Reading a Minibinder Interface Through Its Mutants

The target, a DNA-binding protein from Oscillospiraceae: MTQEQLRKKLERQFKKYPDCVFPEDVSKMLRLGINTVYHMLKGNLISCYLVTNKYHVAKQDVIDFVLASGYTECISPTDQRKEIQKYCAKEPRTASEISSILGVSNQYCRKVLLAPMCREKMLESYVSSGNDRFKGVVLYRYKKQQPGRGSKK

The starting design, an 89-residue minibinder: GRSRRLRRLYRRNRRQMRRMFRELQRSIFNLIRDILRDDDDEDDEQDLQHFLQFAQQQQQGGQQGSAQQRMYQRMQQMFMRQLQQALQQ

Folding the sequences together gives this model.
């Protein structure tokens, strides 16, 4: 599932709410206590504006908050795959290094992200010969191929 | 003294922040779970299973995602500003 797909599901979930919502609406939408919502708005955790002593919140800013909250990383593997490619392009990385950067478990990282990426040729895996890492350690790298120059013969 | 009052304010502020963070994480987990569960799409059922596995591993291992760490840091900054404002009164 992509972040855009999750955004569409959230828009569907919140269809009954207007484009401009108030703290009471945000409390219902996010299933939070009203005091917590006011704390978030006063602290600017959700983008808002104060008009005549009343907080006004765009519905899309509530949705953006959910998308930025952290659980979306496990349900939006496409963005995680791009981040893995960027990280592994700088130098080869272990599964433990990659999982640490993403904030996911090693098992989830290997099975849900790395193994499929290698099958789809989005990443390359190999066993360390002992140069930079311990011999036998599995490393992951990404090399963007150059047309007509990076080909092996 | 003043240093005792400051330590008490800091501890109360930190405790409130941690409580709010847990409430946010639980509420967002429940929201996303229900969205994925209510959808009949085959891809959503697979995504639901991955989401549940991820959440279970976080509870057991205590490891947070990079977006969760960014949210926690934003909350820390917010609560520190509130503490500084309280001390100026």
């Amino acid at each position: 599932m992509t972040q855009e797909q999750l955004r569409k599901k959230l828009e569907r979930q919140f269809k009954k709410y207007p484009d401009c919502v108030f703290p009471e609406d945000v409390s219902k939408m996010l299933r939070l206590g009203i005091n917590t919502v006011y704390h978030m708005l006063k602290g600017n955790l959700i983008s808002c504006y104060l008009v005549t002593n009343k907080y006004h919140v765009a519905k899309q800013d509530v949705i953006d908050f959910v998308l930025a909250s952290g659980y979306t990383e496990c349900i939006s593997p496409t963005d995680q795959r791009k981040e893995i490619q960027k990280y592994c392009a700088k130098e080869p990385r272990t599964a433990s290094e990659i999982s640490s950067i993403l904030g996911v478990s090693n098992q989830y990282c290997r099975k849900v992200l790395l193994a499929p990426m290698c099958r789809e040729k989005m990443l390359e895996s190999y066993v360390s010969s002992g140069n930079d890492r311990f011999k036998g350690v599995v490393l992951y790298r990404y090399k963007k191929q150059q047309p007509g120059r990076g080909s092996k013969k | 003294g003043r240093s005792r009052r400051l330590r008490r304010l800091y501890r109360r502020n930190r405790r409130q922040m941690r409580r709010m963070f847990r409430e946010l994480q639980r509420s967002i987990f429940n929201l996303i779970r229900d969205i994925l569960r209510d959808d009949d799409d085959e891809d959503d059922e697979q995504d639901l299973q991955h989401f549940l596995q991820f959440a279970q591993q976080q509870q057991q291992g205590g490891q947070q995602g990079s977006a969760q760490q960014r949210m926690y840091q934003r909350m820390q900054q917010m609560f520190m500003r509130q503490l500084q404002q309280a001390l100026q009164q």

The binder's first helix lies along a largely hydrophobic stretch of the target that includes Phe14, Leu32, Met40, Phe65, Val66 and Tyr71, with Lys9 and Arg31 offering positive charge nearby. Its second helix meets target Tyr71, Cys74 and Ile75, and its third reaches target His39, Leu45 and Glu73.

All structures and effects of mutation described here are inferred by computational modelling, not measured. Every mutation is in the binder, and each mutant is built from and compared with the reference, the best design so far.

1. What follows from Met20→Asn + Ala67→Arg? Met20 rests against target Thr36, His39 and Met40, while Ala67 touches target Glu73 and hydrogen-bonds to it through the backbone. Prediction: The pair is expected to reduce affinity sharply, and the starting design remains the reference. No reliable bound structure emerges. Short, polar asparagine probably cannot replace methionine's nonpolar reach, though the bulky arginine may also interfere.

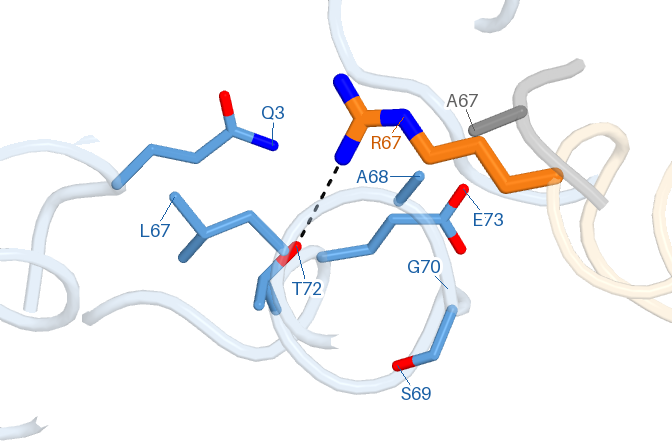
Ala67→Arg near target Ser69, Gly70 and Glu73, with the old side chain in gray, the new one in orange and target residues in blue. Here and below, any dashes link polar atoms that lie close in one sampled model; some don't hold up in repeat predictions, and the text doesn't count them.

2. How does Gln64→Met + Ser66→Pro fare? Gln64, in a loop, has no lasting partner, and Ser66 hydrogen-bonds to target Glu73. Prediction: This mutant is predicted to boost binding and becomes the reference. Met64 grazes target Gly103, and Pro66 settles against target Leu102 and Gly103. Nonpolar contact may outweigh the lost hydrogen bonding, and proline may steady the start of the third helix.

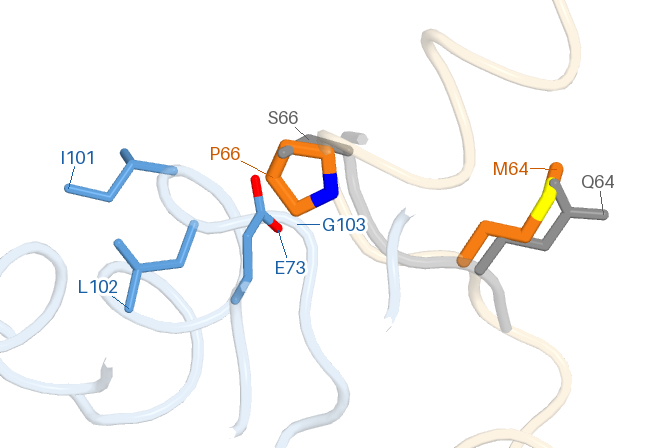
Ser66→Pro and Gln64→Met with target Glu73, Leu102 and Gly103.

3. What about Ser27→Gly + Leu31→Asn + Ile35→Leu + Asp39→Asn? Ser27 hydrogen-bonds to the backbone of target Arg31, and Leu31 contacts target Phe14 and Val66. Ile35 lies against target Lys9, Leu10 and Gln13, while Asp39 forms salt bridges with target Lys9 and Arg12. Prediction: The set is predicted to be severely damaging and is dropped. With the binding geometry uncertain, no single cause stands out, since a hydroxyl, a hydrophobic side chain and a charge all disappear together.

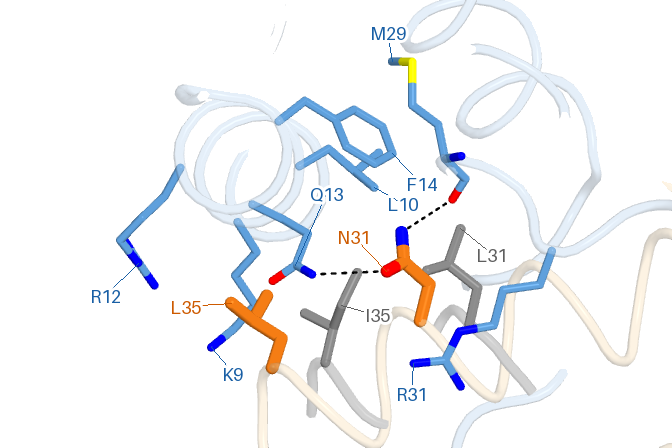
Leu31→Asn and Ile35→Leu with target Lys9, Leu10, Gln13 and Phe14.

4. Where does Ser27→Thr + Ile32→Ser lead? Ser27 fits against target Arg31 and Leu32, and Ile32 contacts target Val66 and Ile75. Prediction: The mutant scores far below the reference, which stands. The model cannot place it convincingly. Threonine keeps the hydroxyl but may crowd the target backbone, and serine at 32 offers hydrophobic neighbours little to grip.

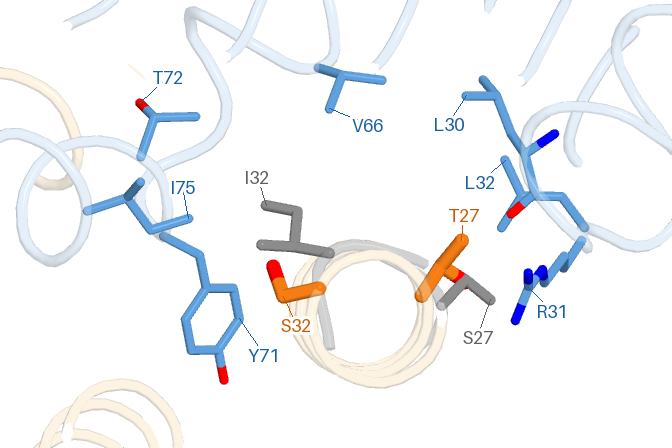
Ser27→Thr and Ile32→Ser, overlaid on the reference pose, with target Arg31, Leu32, Val66 and Ile75.

5. What is the effect of Glu23→Arg + Leu36→Asn? Glu23 touches target Leu32 and hydrogen-bonds to target Thr36 and the Gly33 backbone, while Leu36 meets target Met1. Prediction: The pair is predicted to be tolerated, with no clear gain, so the reference stays. Arg23 loses the hydrogen bonds but still leans on target Leu32, and Asn36 reaches target Met1 and Lys9. Despite the charge reversal, arginine's long stem may supply the contact that matters.

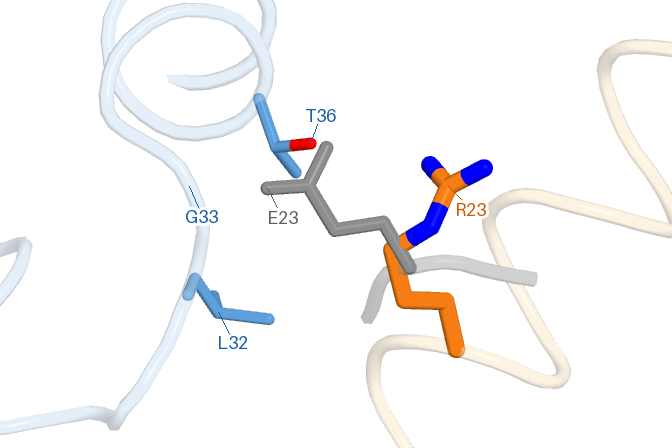
Glu23→Arg with target Leu32, Gly33 and Thr36.

6. How does Ser27→Glu + Met64→Ile compare? Ser27 hydrogen-bonds to the target Arg31 backbone, and Met64 only brushes target Gly103. Prediction: These mutations are predicted to diminish binding greatly and are not kept. No trustworthy complex results. Because Met64 touches so little, position 27 is the likelier cause: glutamate may be too large there, even with an arginine nearby.

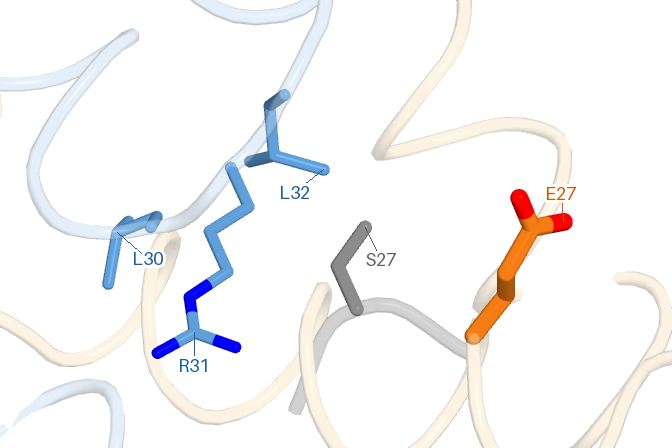
Ser27→Glu, overlaid on the reference pose, with target Leu30, Arg31 and Leu32.

7. What comes of Gln63→Pro + Met71→Phe? Gln63 makes no consistent contact, and Met71 sits against target Phe65. Prediction: The combination is expected to enhance affinity and becomes the reference. Pro63 meets target Gln107 and Tyr108, while Phe71 contacts target Phe65 and Ser69. Elsewhere, the Ser27 hydrogen bond shifts to the backbone of target Leu30. Both new rings cover more target surface, so either could contribute.

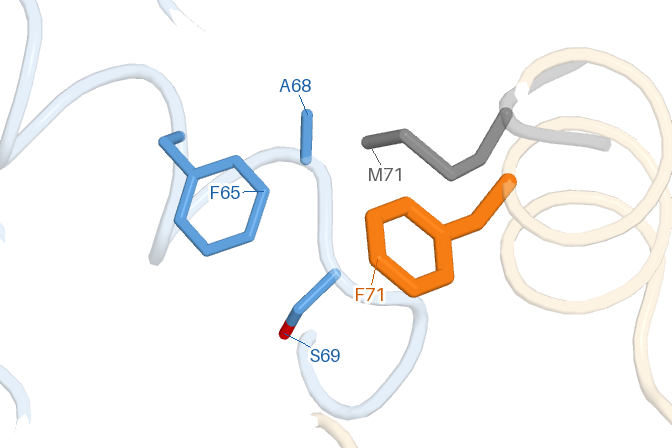
Met71→Phe with target Phe65, Ala68 and Ser69.

8. What happens with Gln25→Met + Ile28→Thr + Asn30→Glu + Ile35→Gln? Gln25 hydrogen-bonds to the target Ser69 backbone and touches target Tyr71, and Ile28 nestles among target Phe65, Ser69 and Tyr71. Asn30 skims target Arg31, and Ile35 contacts target Lys9, Leu10 and Gln13. Prediction: The mutant falls far below the reference and is set aside. Its placement on the target is unresolved. Polar replacements for the isoleucines plausibly weaken the helix's hydrophobic face, and methionine cannot make Gln25's side-chain hydrogen bond.

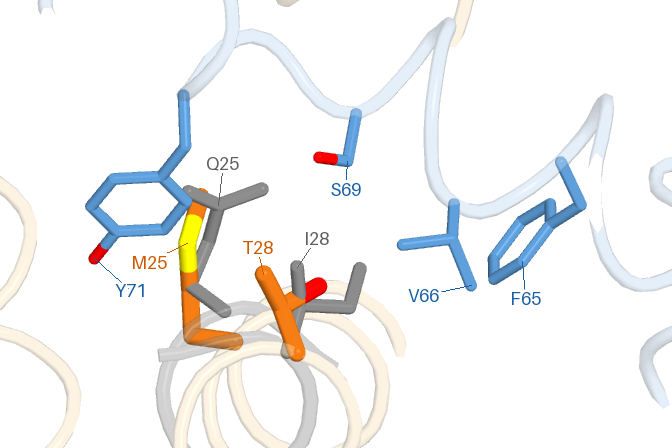
Ile28→Thr and Gln25→Met, overlaid on the reference pose, with target Phe65, Ser69 and Tyr71.

9. And Gln25→Phe + Phe29→Lys + Leu36→Val + Phe71→Asn? Gln25 and Phe29 both touch target Tyr71, with Gln25 also bonded to the target Ser69 backbone. Leu36 meets target Met1, and Phe71 covers target Phe65 and Ser69. Prediction: A large drop in affinity is expected, so the reference is unchanged. No dependable arrangement is found. Replacing the phenylalanines with charged or polar residues may leave the target's aromatic rings poorly partnered, although the other mutations could share the blame.

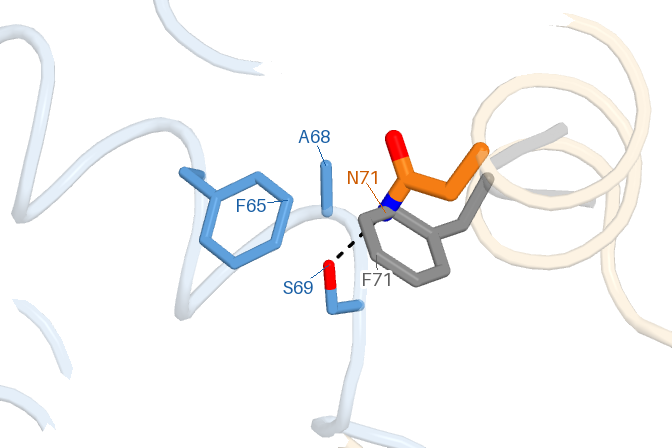
Phe71→Asn with target Phe65, Ala68 and Ser69.

10. What does Asp44→Asn + Phe54→Tyr + Pro63→Gln + Phe71→Met do? Asp44 forms a salt bridge with target Lys9, and Phe54 contacts target Tyr71 and Cys74. Pro63 touches target Gln107 and Tyr108, and Phe71 touches target Phe65 and Ser69. Prediction: The mutant scores about level with the reference and is not adopted. Asn44 hydrogen-bonds to target Lys9, Tyr54 adds target Val104, Gln63 loses contact, and Met71 keeps only target Phe65. Mutant 7's changes are undone at no evident cost, so Asn44 or Tyr54 may compensate.

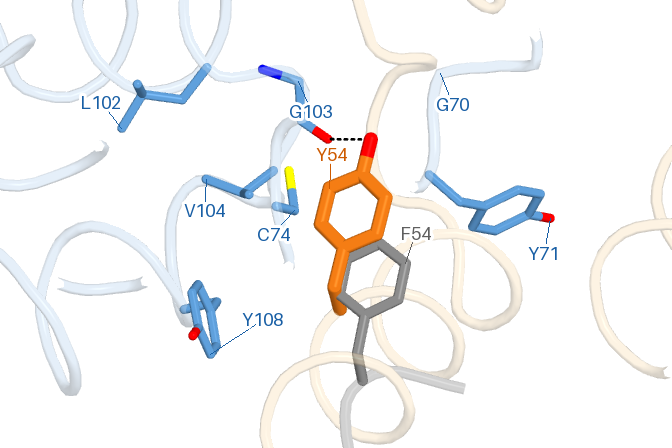
Phe54→Tyr with target Tyr71, Cys74 and Val104.

11. How does Gln25→Ala + Gln57→Tyr + Ala67→Ile + Phe71→Tyr perform? Gln25 and Gln57 hydrogen-bond to the target backbone at Ser69 and Lys111, respectively. Ala67 adjoins target Glu73, and Phe71 lies against target Phe65 and Ser69. Prediction: This set is predicted to be strongly damaging and goes no further. Ala25 scarcely reaches target Tyr71, but Tyr57 spreads over target Gln107, Tyr108, Lys111 and Val112. Ile67 meets target Gly70 and Glu73, and Tyr71 of the binder keeps phenylalanine's partners. Added contact is evidently no guarantee, and the lost hydrogen bonds may matter more.

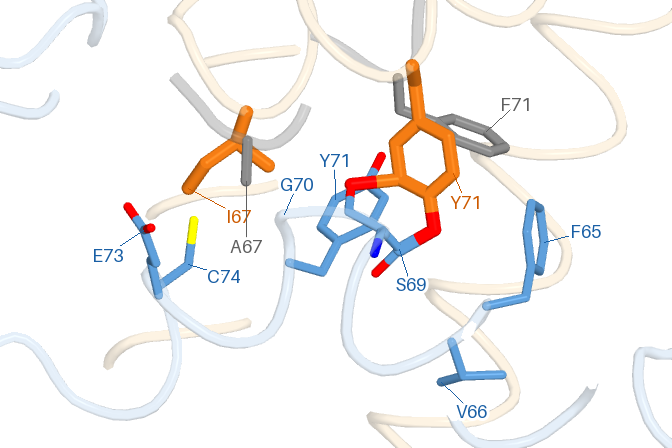
Ala67→Ile and Phe71→Tyr with target Phe65, Ser69, Gly70 and Glu73.

12. What results from Glu23→Gln + Asp39→Leu? Glu23 touches target Leu32 and hydrogen-bonds to target Thr36, while Asp39 pairs with target Lys9 and Arg12. Prediction: The pair is predicted to diminish binding steeply, and the reference holds. Neither new residue keeps a stable contact. Since position 23 accepts arginine in mutant 5, losing Asp39's salt bridges is the more likely cause, though it is not tested alone.

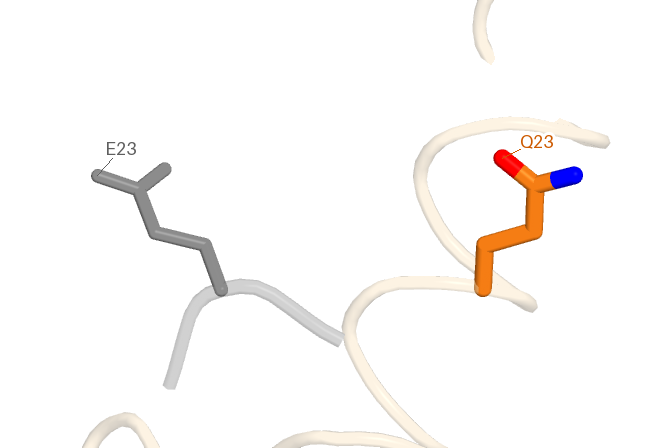
Glu23→Gln, with the reference binder overlaid on the mutant's pose and no target residue near enough to be drawn.

13. What of Leu24→Ile + Ile35→Val + His50→Gln + Phe51→Leu? Leu24 sits among target Leu32, Met40 and Phe65, and Ile35 against target Lys9, Leu10 and Gln13. His50 touches target Pro77, and Phe51 touches target Tyr71 and Cys74. Prediction: These mutations are predicted to be advantageous, making this the new reference. Ile24 keeps the same partners, Val35 retains target Lys9 and Gln13, Gln50 moves to target Pro116, and Leu51 contacts target Tyr71 and Ile75. The hydrophobic positions stay hydrophobic, so a subtly better fit may explain the gain.

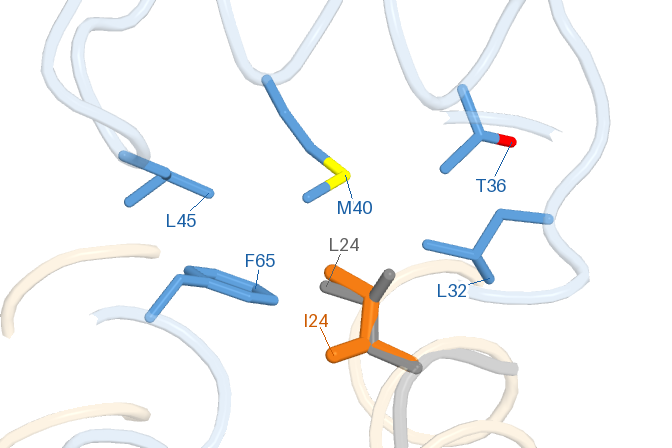
Leu24→Ile with target Leu32, Met40 and Phe65.

14. How does Ala67→Gly + Phe71→Leu turn out? Ala67 lightly touches target Ala68, Ser69, Gly70 and Glu73, and Phe71 contacts target Phe65 and Ser69. Prediction: Affinity is expected to stay about the same, and the reference is retained. Gly67 makes a backbone hydrogen bond to target Glu73, and Leu71 keeps target Phe65. Position 71 apparently needs no aromatic ring to cover that residue.

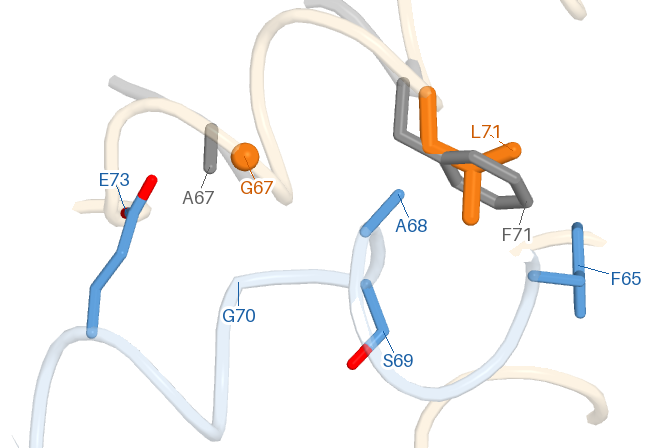
Ala67→Gly and Phe71→Leu with target Phe65, Ser69 and Glu73.

15. What follows from Phe29→Leu + Leu31→Arg? Phe29 leans on target Tyr71, and Leu31 fits among target Leu10, Phe14 and Val66. Prediction: The mutant scores far below the reference and is discarded. The model finds no credible way to seat it. Burying arginine's charge in a hydrophobic patch is probably costly, and losing Phe29's ring may add to that.

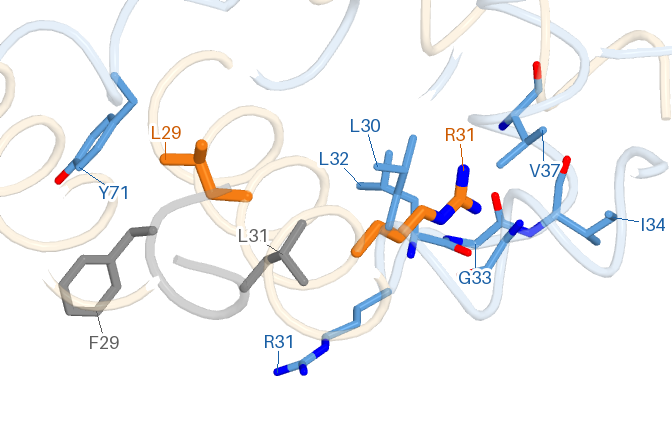
Leu31→Arg and Phe29→Leu, overlaid on the reference pose, with target Leu30, Arg31 and Tyr71.

16. What about Met20→Ala + Leu31→Met? Met20 spans target Thr36, His39 and Met40, and Leu31 contacts target Leu10, Phe14 and Val66. Prediction: The pair is expected to reduce affinity and is not carried forward. Ala20 has no lasting contact, whereas Met31 keeps target Phe14 and Val66 and trades Leu10 for Leu30. The shortened side chain at 20 is therefore the likelier cause.

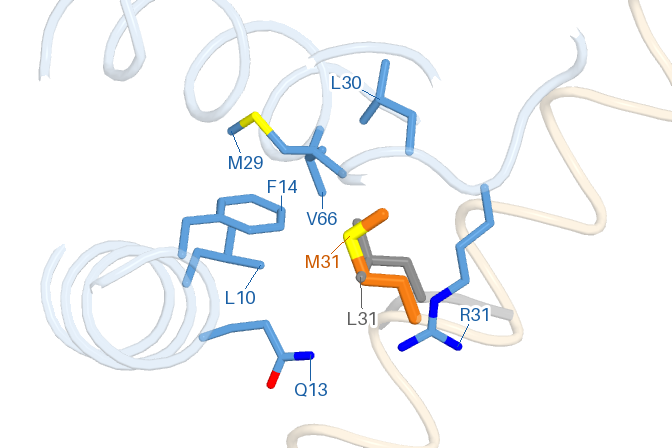
Leu31→Met with target Leu10, Phe14, Leu30 and Val66.

The best design is mutant 13, which also carries the mutations of mutants 2 and 7. It scores far above the starting design, and its interface is modelled with confidence.

Its sequence: GRSRRLRRLYRRNRRQMRRMFREIQRSIFNLIRDVLRDDDDEDDEQDLQQLLQFAQQQQQGGPMGPAQQRFYQRMQQMFMRQLQQALQQ

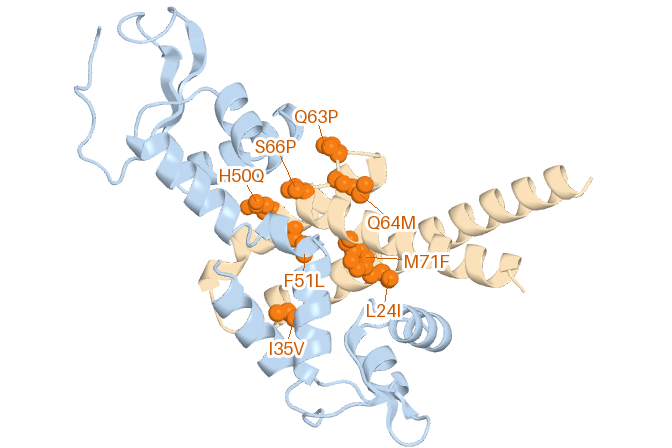
The final complex, with the target in pale blue, the binder in pale orange and side chains that differ from the start as orange spheres.

Because the mutations come in groups, lessons about single positions remain inferences. The predictions favor a hydrophobic face on the binder's first helix: long Met20 over target Thr36, His39 and Met40; Ile24 against target Leu32, Met40 and Phe65; Ile28 and Phe29 at target Tyr71; Leu31 at target Phe14 and Val66; and nonpolar residues at 32 and 35. Around that face, they favor small Ser27 and polar Gln25 hydrogen-bonding to the target backbone, and acidic Asp39 near target Lys9.

On the rest of the binder, they favor Leu51 and an aromatic residue at 54 beside target Tyr71, prolines at 63 and 66 near target Gln107 and Val104, a small residue at 67, and phenylalanine, leucine or methionine at 71 against target Phe65. They argue against putting polar or charged residues on the first helix's hydrophobic face, shortening Met20, replacing Gln25 or Ser27, and removing the charge of Asp39.